Scientist: What surface does this nanobody cover on its target, a DUF3293 domain-containing protein from Nitrosomonas?

The target: MLRIGSQSKSVATLLQATGNQNAAYITACNPASQMVTPEENQSATIQLYKQLAGYSKHLYPGESIDPAGEWPAEAGFLALGIDLATARTIGHAFGQNAIIWMNTDAISRLVLLR

The starting binder: QVQLQESGGGLVQAGGSLRLSCAASGFAKMWRTRGWYRQAPGKEREFVAAIWMTPTAMYADSVKGRFTISRDNAKNTVYLQMNSLKPEDTAVYYCAAGRMLSFDWIWYWGQGTQVTVSS

Predicted complex (target, then binder):
Amino acid sequence: MLRIGSQSKSVATLLQATGNQNAAYITACNPASQMVTPEENQSATIQLYKQLAGYSKHLYPGESIDPAGEWPAEAGFLALGIDLATARTIGHAFGQNAIIWMNTDAISRLVLLR
Amino acid sequence: QVQLQESGGGLVQAGGSLRLSCAASGFAKMWRTRGWYRQAPGKEREFVAAIWMTPTAMYADSVKGRFTISRDNAKNTVYLQMNSLKPEDTAVYYCAAGRMLSFDWIWYWGQGTQVTVSS
């Protein structure tokens, strides 16, 4: 697990407002860093929501942005109150190479899945 | 620099319809994902609907079949068409946007628009 940032103020605020202690950001798009069709990404995103909804009451839809603009935006979710083991299992099931995980300090950590 | 402005709320009779709009300004042209949430008095803010760039749409079970989320990219506006409204739909409705940028999650709420559904 690799710390990759300072505290996320948005996540800290969401954790406090909801009474949750951890968060995970997960995408189902472009598994194994291979571009797939928009329709495939749409289907995977719907399935990811269904999986996450079984473990978290606080899901926040969003998109990951490549600041260099070289990779397309990917649909994903911030899920509050999900434990690390569950987040790893879900990210792996959707073919992802990594997820982002935060504990109560709201500091982003890269969690490799391979 | 992301600003979200809701509009279209108001008072409506049960069974009626309203259309909410969420206009994004500033840097928001790159924020194509939008969500709608609502908060009734004394309750937690709850998810209503979301739409992504691929116009994937998802809905809370309580609103499926009655509410439709859509997007007009030329206007940077997301809509929530609310049909067959019920008194339990009474709430402040918030537009929201989220993005993961440089490993920092950024979440933004609009100011909210009141929807009141009378019996």
């Amino acid at each position: 697990m690799l710390r990759i940032g300072s505290q996320s103020k948005s996540v800290a605020t969401l954790l406090q407002a909801t009474g949750n202690q951890n968060a995970a950001y997960i995408t189902a798009c472009n598994p194994a860093s291979q571009m797939v069709t928009p329709e495939e990404n749409q289907s995977a995103t719907i399935q990811l929501y269904k999986q996450l909804a079984g473990y978290s009451k606080h899901l926040y839809p969003g998109e990951s942005i490549d600041p260099a603009g070289e990779w397309p935006a990917e649909a994903g979710f911030l899920a509050l109150g999900i434990d690390l083991a569950t987040a790893r299992t879900i990210g792996h099931a959707f073919g992802q190479n990594a997820i982002i995980w935060m504990n109560t300090d709201a500091i982003s950590r890269l969690v490799l899945l391979r | 620099q992301v600003q979200l402005q809701e509009s279209g709320g108001g008072l409506v009779q049960a069974g009626g319809s309203l259309r909410l709009s969420c206009a994004a300004s500033g840097f928001a042209k790159m924020w194509r994902t939008r969500g709608w949430y609502r908060q009734a008095p004394g309750k937690e803010r709850e998810f209503v609907a979301a739409i992504w760039m691929t116009p994937t749409a998802m809905y809370a079970d309580s609103v499926k079949g009655r509410f439709t989320i859509s997007r007009d990219n030329a206007k940077n506006t997301v809509y929530l068409q609310m049909n067959s409204l019920k008194p339990e739909d009474t709430a402040v409705y918030y537009c929201a946007a989220g993005r993961m940028l440089s490993f920092d999650w950024i979440w933004y709420w609009g100011q909210g628009t009141q929807v009141t559904v009378s019996s």

Colleague: It covers strands around target residues 58 to 64, plus neighbouring helices and loops, using all three CDR loops and some framework. Numbering is sequential along each chain, not an antibody scheme. All structures and changes in binding here are computed, not measured. Each round alters the best design so far, the template, and substitutions carry forward only when the variant ranks higher.

Scientist: What happens with T33Q and W105F?

Colleague: Predicted affinity is far lower. In the template, CDR1's T33 hydrogen-bonds to target E63, and CDR3's W105 rests against target V11, Y25, Y60, G62 and L78. The variant cannot be placed reliably, and neither substitution can be blamed alone.

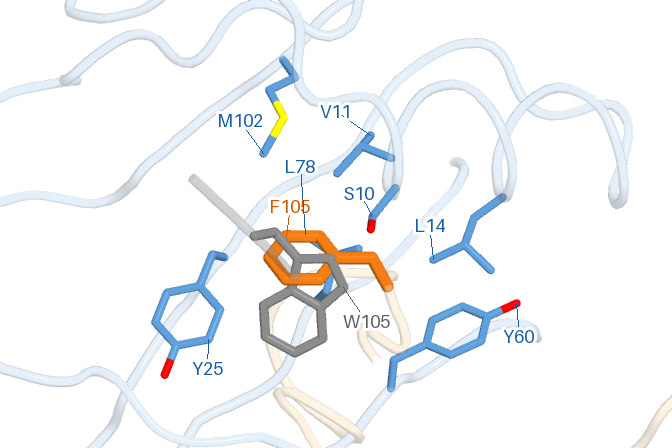
W105F is overlaid on the template's pose near target Y25, Y60 and L78, with the old side chain gray, the new orange and target residues blue. These views use one predicted model apiece and draw its polar contacts as dashes; the text follows the consensus of the predictions, so the two can differ.

Scientist: And T56Q, in CDR2?

Colleague: It ranks far lower. T56 lies against target Q42 and I46. Glutamine may be too long there, though no dependable pose confirms that.

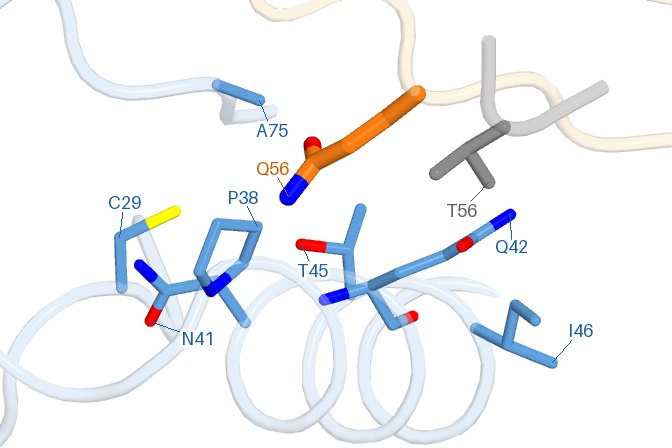
T56Q is shown with target Q42, T45 and I46.

Scientist: What about D104T, in CDR3?

Colleague: That is predicted to improve binding, and it enters the template. Aspartate hydrogen-bonds to target S8, whereas threonine packs against it. A neutral side chain may cost less to draw out of water than a charged one.

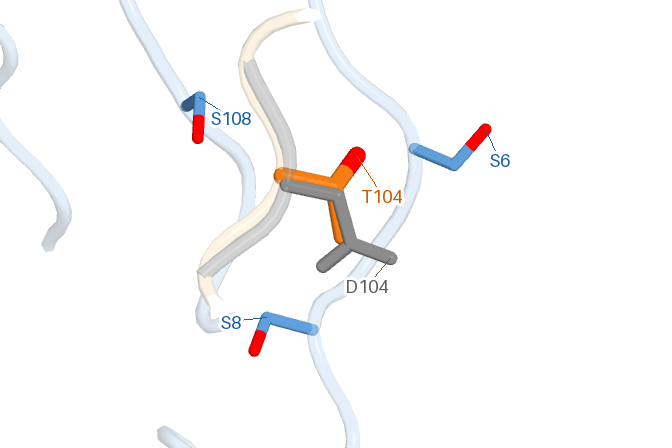
D104T appears beside target S6, S8 and S108.

Scientist: How does W52Y fare?

Colleague: Predicted affinity is much lower. CDR2's W52 touches target T45, P61, A75 and F77 and hydrogen-bonds to the target's G62 backbone. Tyrosine's placement is uncertain, but it probably cannot supply both that broad surface and that bond.

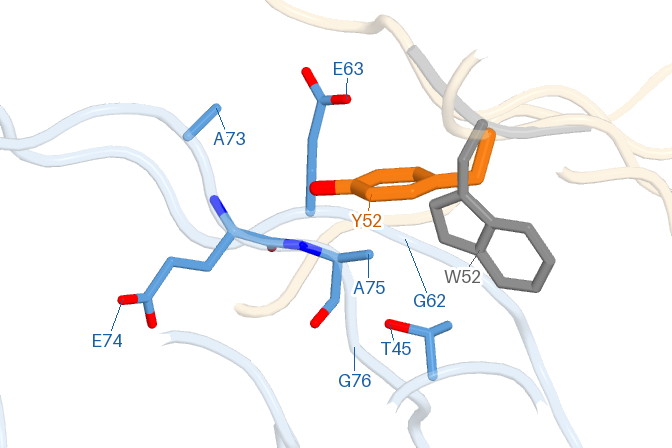
W52Y is overlaid on the template's pose near target T45, G62 and A75.

Scientist: T56N with I106F?

Colleague: The pair ranks lower. N56 packs against target Q42, which T56 only brushes in this template, and binder position 106 grazes target S10 either way. The binder's W105 backbone even gains a hydrogen bond to S10, so the contacts don't explain the decline.

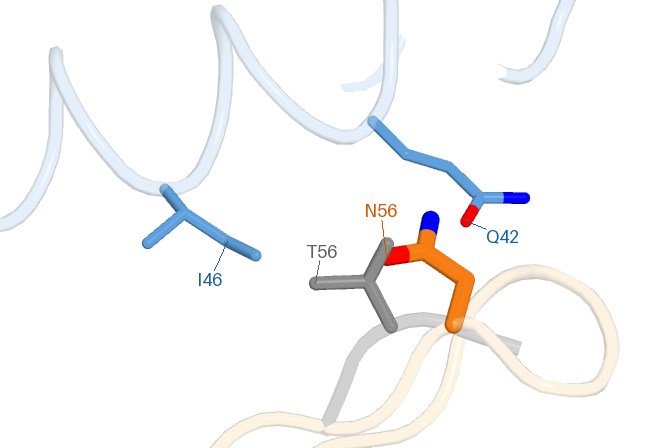
T56N is shown beside target Q42 and I46.

Scientist: What does T33R do?

Colleague: It is predicted to impair binding severely. Threonine fits against target G62 and E63, hydrogen-bonding to the latter. Arginine could in principle pair with glutamate, but no reliable pose emerges, perhaps for lack of room.

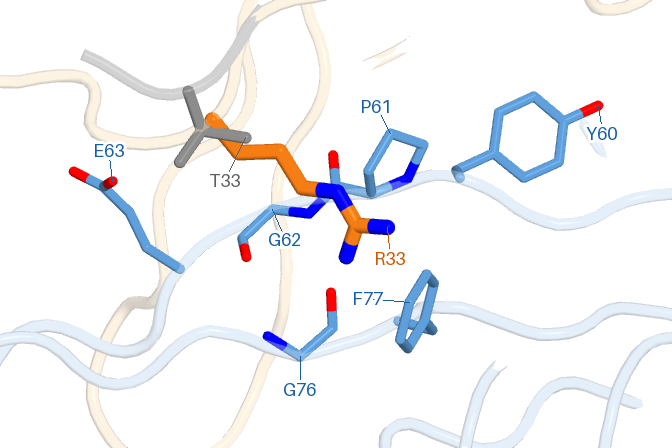
T33R is overlaid on the template's pose near target P61, G62 and E63.

Scientist: And T33W with W105V?

Colleague: This round ranks far lower, with no trustworthy structure. It replaces a small hydrogen-bonding partner of target E63 with a bulky ring and removes the ring beside target Y25 and Y60. Either could be responsible.

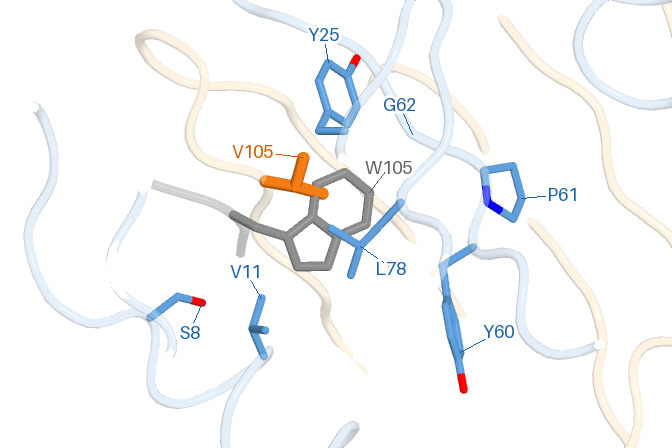
W105V is overlaid on the template's pose near target V11, Y25 and Y60.

Scientist: What about G98D and S102D, both in CDR3?

Colleague: Predicted affinity is far lower. G98 makes a backbone hydrogen bond with target E63, while S102 skims target P67. The new arrangement is unresolved, but aspartate at 98 might crowd the strand or repel E63.

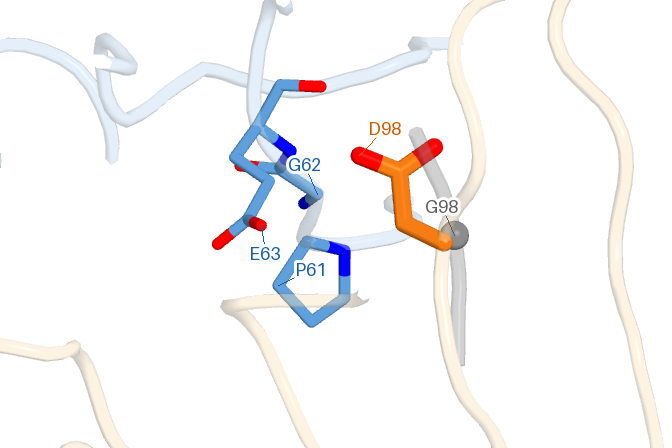
G98D is overlaid on the template's pose beside target P61, G62 and E63.

Scientist: W105N by itself?

Colleague: It ranks much lower and has no convincing pose. Small, polar asparagine presumably cannot replace tryptophan over the largely hydrophobic patch of target V11, Y25, Y60 and L78.

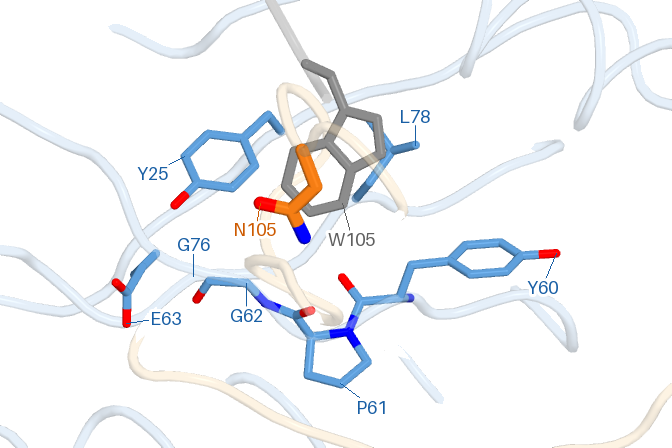
W105N is overlaid on the template's pose near target Y25, Y60 and L78.

Scientist: How about T104Y with W107D?

Colleague: They are predicted to impair binding greatly. T104 meets target S8, and CDR3's W107 covers target L14, Y60 and P61. A charge would suit that nonpolar surface poorly, but the pose is uncertain and tyrosine may contribute too.

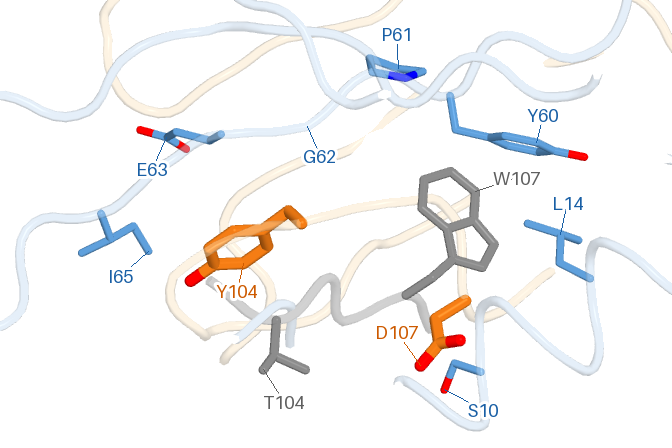
W107D and T104Y are shown with target S10, L14, Y60 and P61.

Scientist: And R99A with S102Q?

Colleague: Predicted affinity is higher, so both join the template. R99 leans on target I65, whereas alanine only skims it and target E63. Q102 settles against target P67, which serine hardly reaches, while binder F103 loses contact with target I100. The fuller P67 contact may help, but neither substitution is isolated.

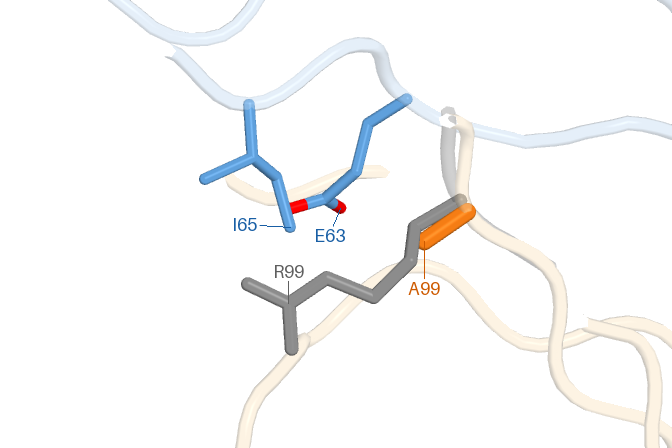
R99A appears beside target E63 and I65.

Scientist: What comes of W52F with W105V?

Colleague: That variant ranks far lower and cannot be positioned with confidence. Phenylalanine lacks the ring NH that could bond to target G62, and valine offers much less surface to target Y25 and Y60. Both losses plausibly matter.

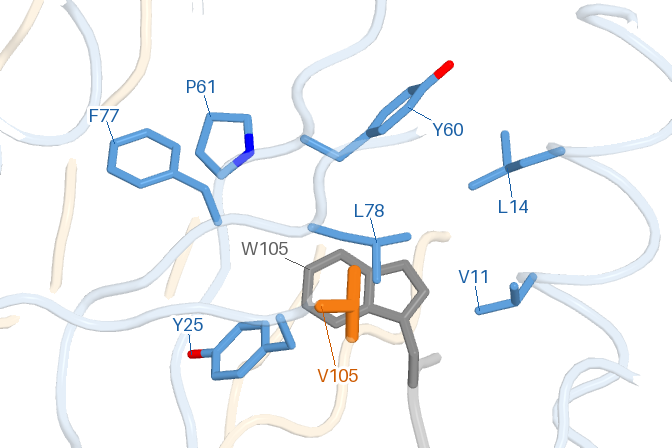
W105V is overlaid on the template's pose near target Y25, Y60 and L78.

Scientist: And W105M?

Colleague: Predicted affinity is much lower, with no settled pose. Methionine is hydrophobic, so the patch around target Y25 and Y60 seems to need tryptophan's broad, flat shape as well as its greasiness.

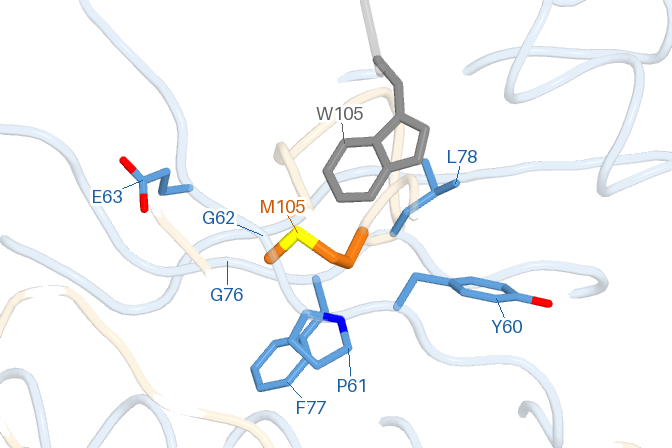
W105M is overlaid on the template's pose near target Y60, G62 and L78.

Scientist: A99Y together with W107P?

Colleague: They rank far lower. A99 has little contact, but W107 covers target L14, Y60 and P61, and its backbone hydrogen-bonds to target S10. Proline has neither an aromatic ring nor a backbone NH. Without a reliable structure, tyrosine's share remains unknown.

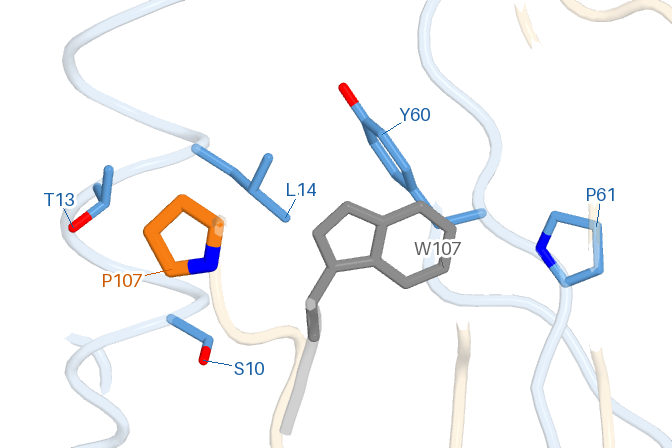
W107P is overlaid on the template's pose near target S10, L14 and Y60.

Scientist: What about G98N and F103T?

Colleague: Together they are predicted to impair binding sharply. N98 hydrogen-bonds to the target's P61 backbone, which glycine merely brushes, and T103 keeps phenylalanine's contacts with target I4 and S108. Other hydrogen bonds appear, but those from binder Y37 to target L59 and binder W107 to target S10 vanish, suggesting a shifted fit.

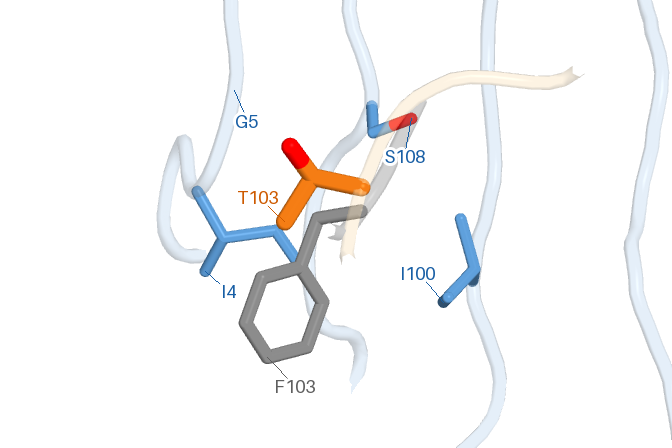
F103T is shown with target I4, G5, I100 and S108.

Scientist: And A50V with A57W, in CDR2?

Colleague: The variant ranks higher and becomes the template. Valine, like alanine, rests on target P61 and may fill the space better. Position 57 has no lasting target contact either way, though an indirect effect is possible. Binder E44 gains a hydrogen bond to target H58, binder F103 regains target I100, and binder T33 loses target P61.

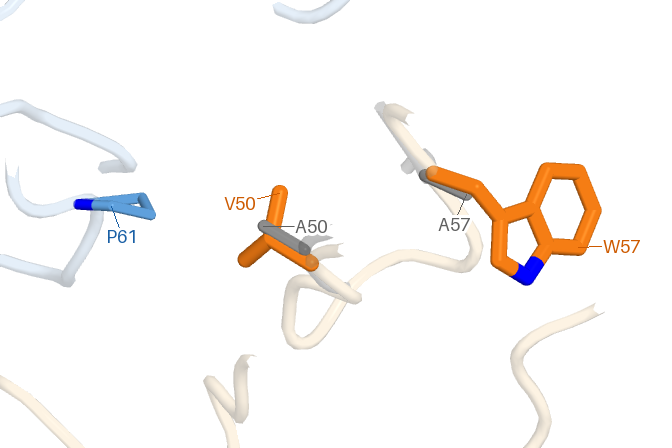
A50V and A57W are shown with target P61.

Scientist: What does I106L do?

Colleague: Predicted affinity is lower. Both side chains only graze target S10, and binder W107 gains contact with target P61, so the contacts offer no clear reason.

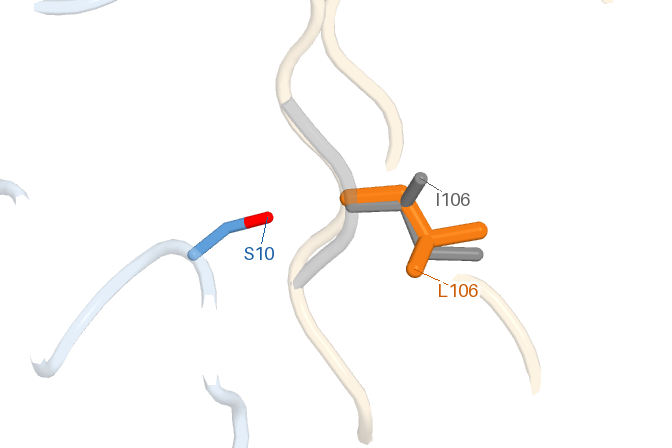
I106L appears beside target S10.

Scientist: M100W with F103T?

Colleague: This round ranks much lower. Binder M100 nestles against target Y25 and I100, and its backbone pairs with target E63 and I65. Tryptophan reaches further but loses the I65 bond, while T103 trades target I4 and I100 for G5. Binder L101 also leaves target I65, and binder W105 leaves target Y60, so the pair may displace the loop.

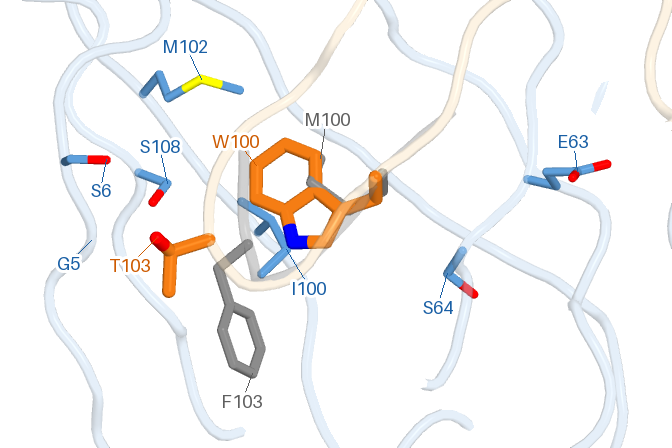
M100W and F103T are shown with target G5, S64, I100 and M102.

Scientist: And M100N with I106Q?

Colleague: Predicted affinity is far lower. N100 keeps the backbone bonds but exchanges target Y25 and I100 for S64, and position 106 stays peripheral. Binder F103 gains contacts, while binder W31 and R32 lose their hold around target E63. Lost hydrophobic packing is a plausible cause, though I106Q may contribute.

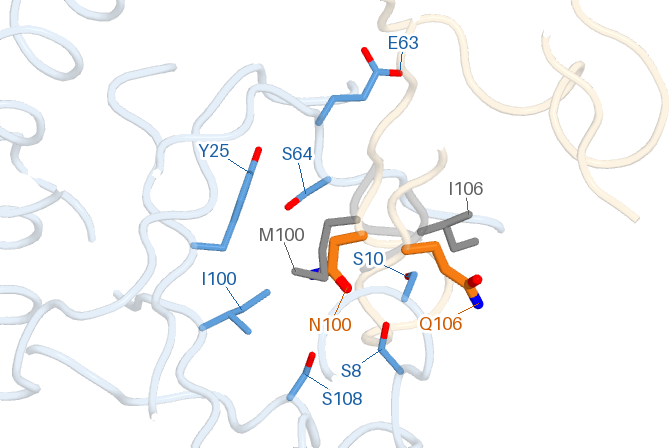
M100N and I106Q are shown with target S10, Y25, S64 and I100.

Scientist: Which design ranks highest overall?

Colleague: The one carrying A50V, A57W, R99A, S102Q and D104T. It ranks far higher than the start, with a confidently predicted interface.

Its sequence: QVQLQESGGGLVQAGGSLRLSCAASGFAKMWRTRGWYRQAPGKEREFVAVIWMTPTWMYADSVKGRFTISRDNAKNTVYLQMNSLKPEDTAVYYCAAGAMLQFTWIWYWGQGTQVTVSS

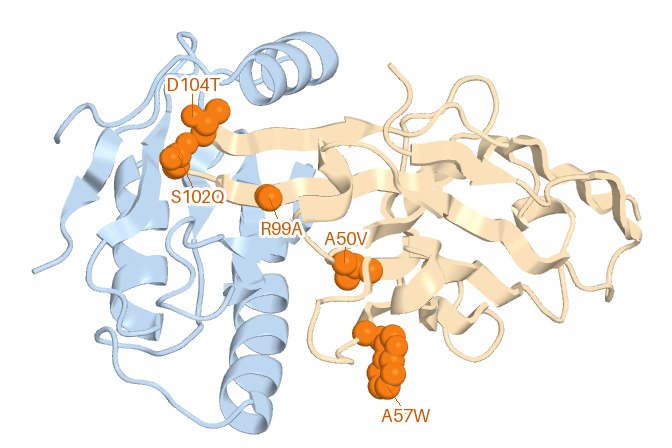
The whole complex shows the target in pale blue, the binder in pale orange and side chains differing from the start as orange spheres.

Scientist: So what does this target want from a binder?

Colleague: The predictions favor a CDR3 whose backbone pairs with target E63 and I65 through G98 and M100, with large nonpolar side chains alongside. Tryptophan at binder positions 52 and 105 has the clearest support, from single substitutions. The binder's M100, F103 and W107 also cover hydrophobic surface, though their evidence comes from paired changes.

Elsewhere on the binder, they favor compact, neutral threonine at 33, 56 and 104, and isoleucine over leucine at 106. V50 with W57, and A99 with Q102, are supported only as pairs. The predictions argue against shrinking the interface aromatics, enlarging positions 33 or 56 and, less certainly, giving 98 a side chain or making 100 bulky or polar.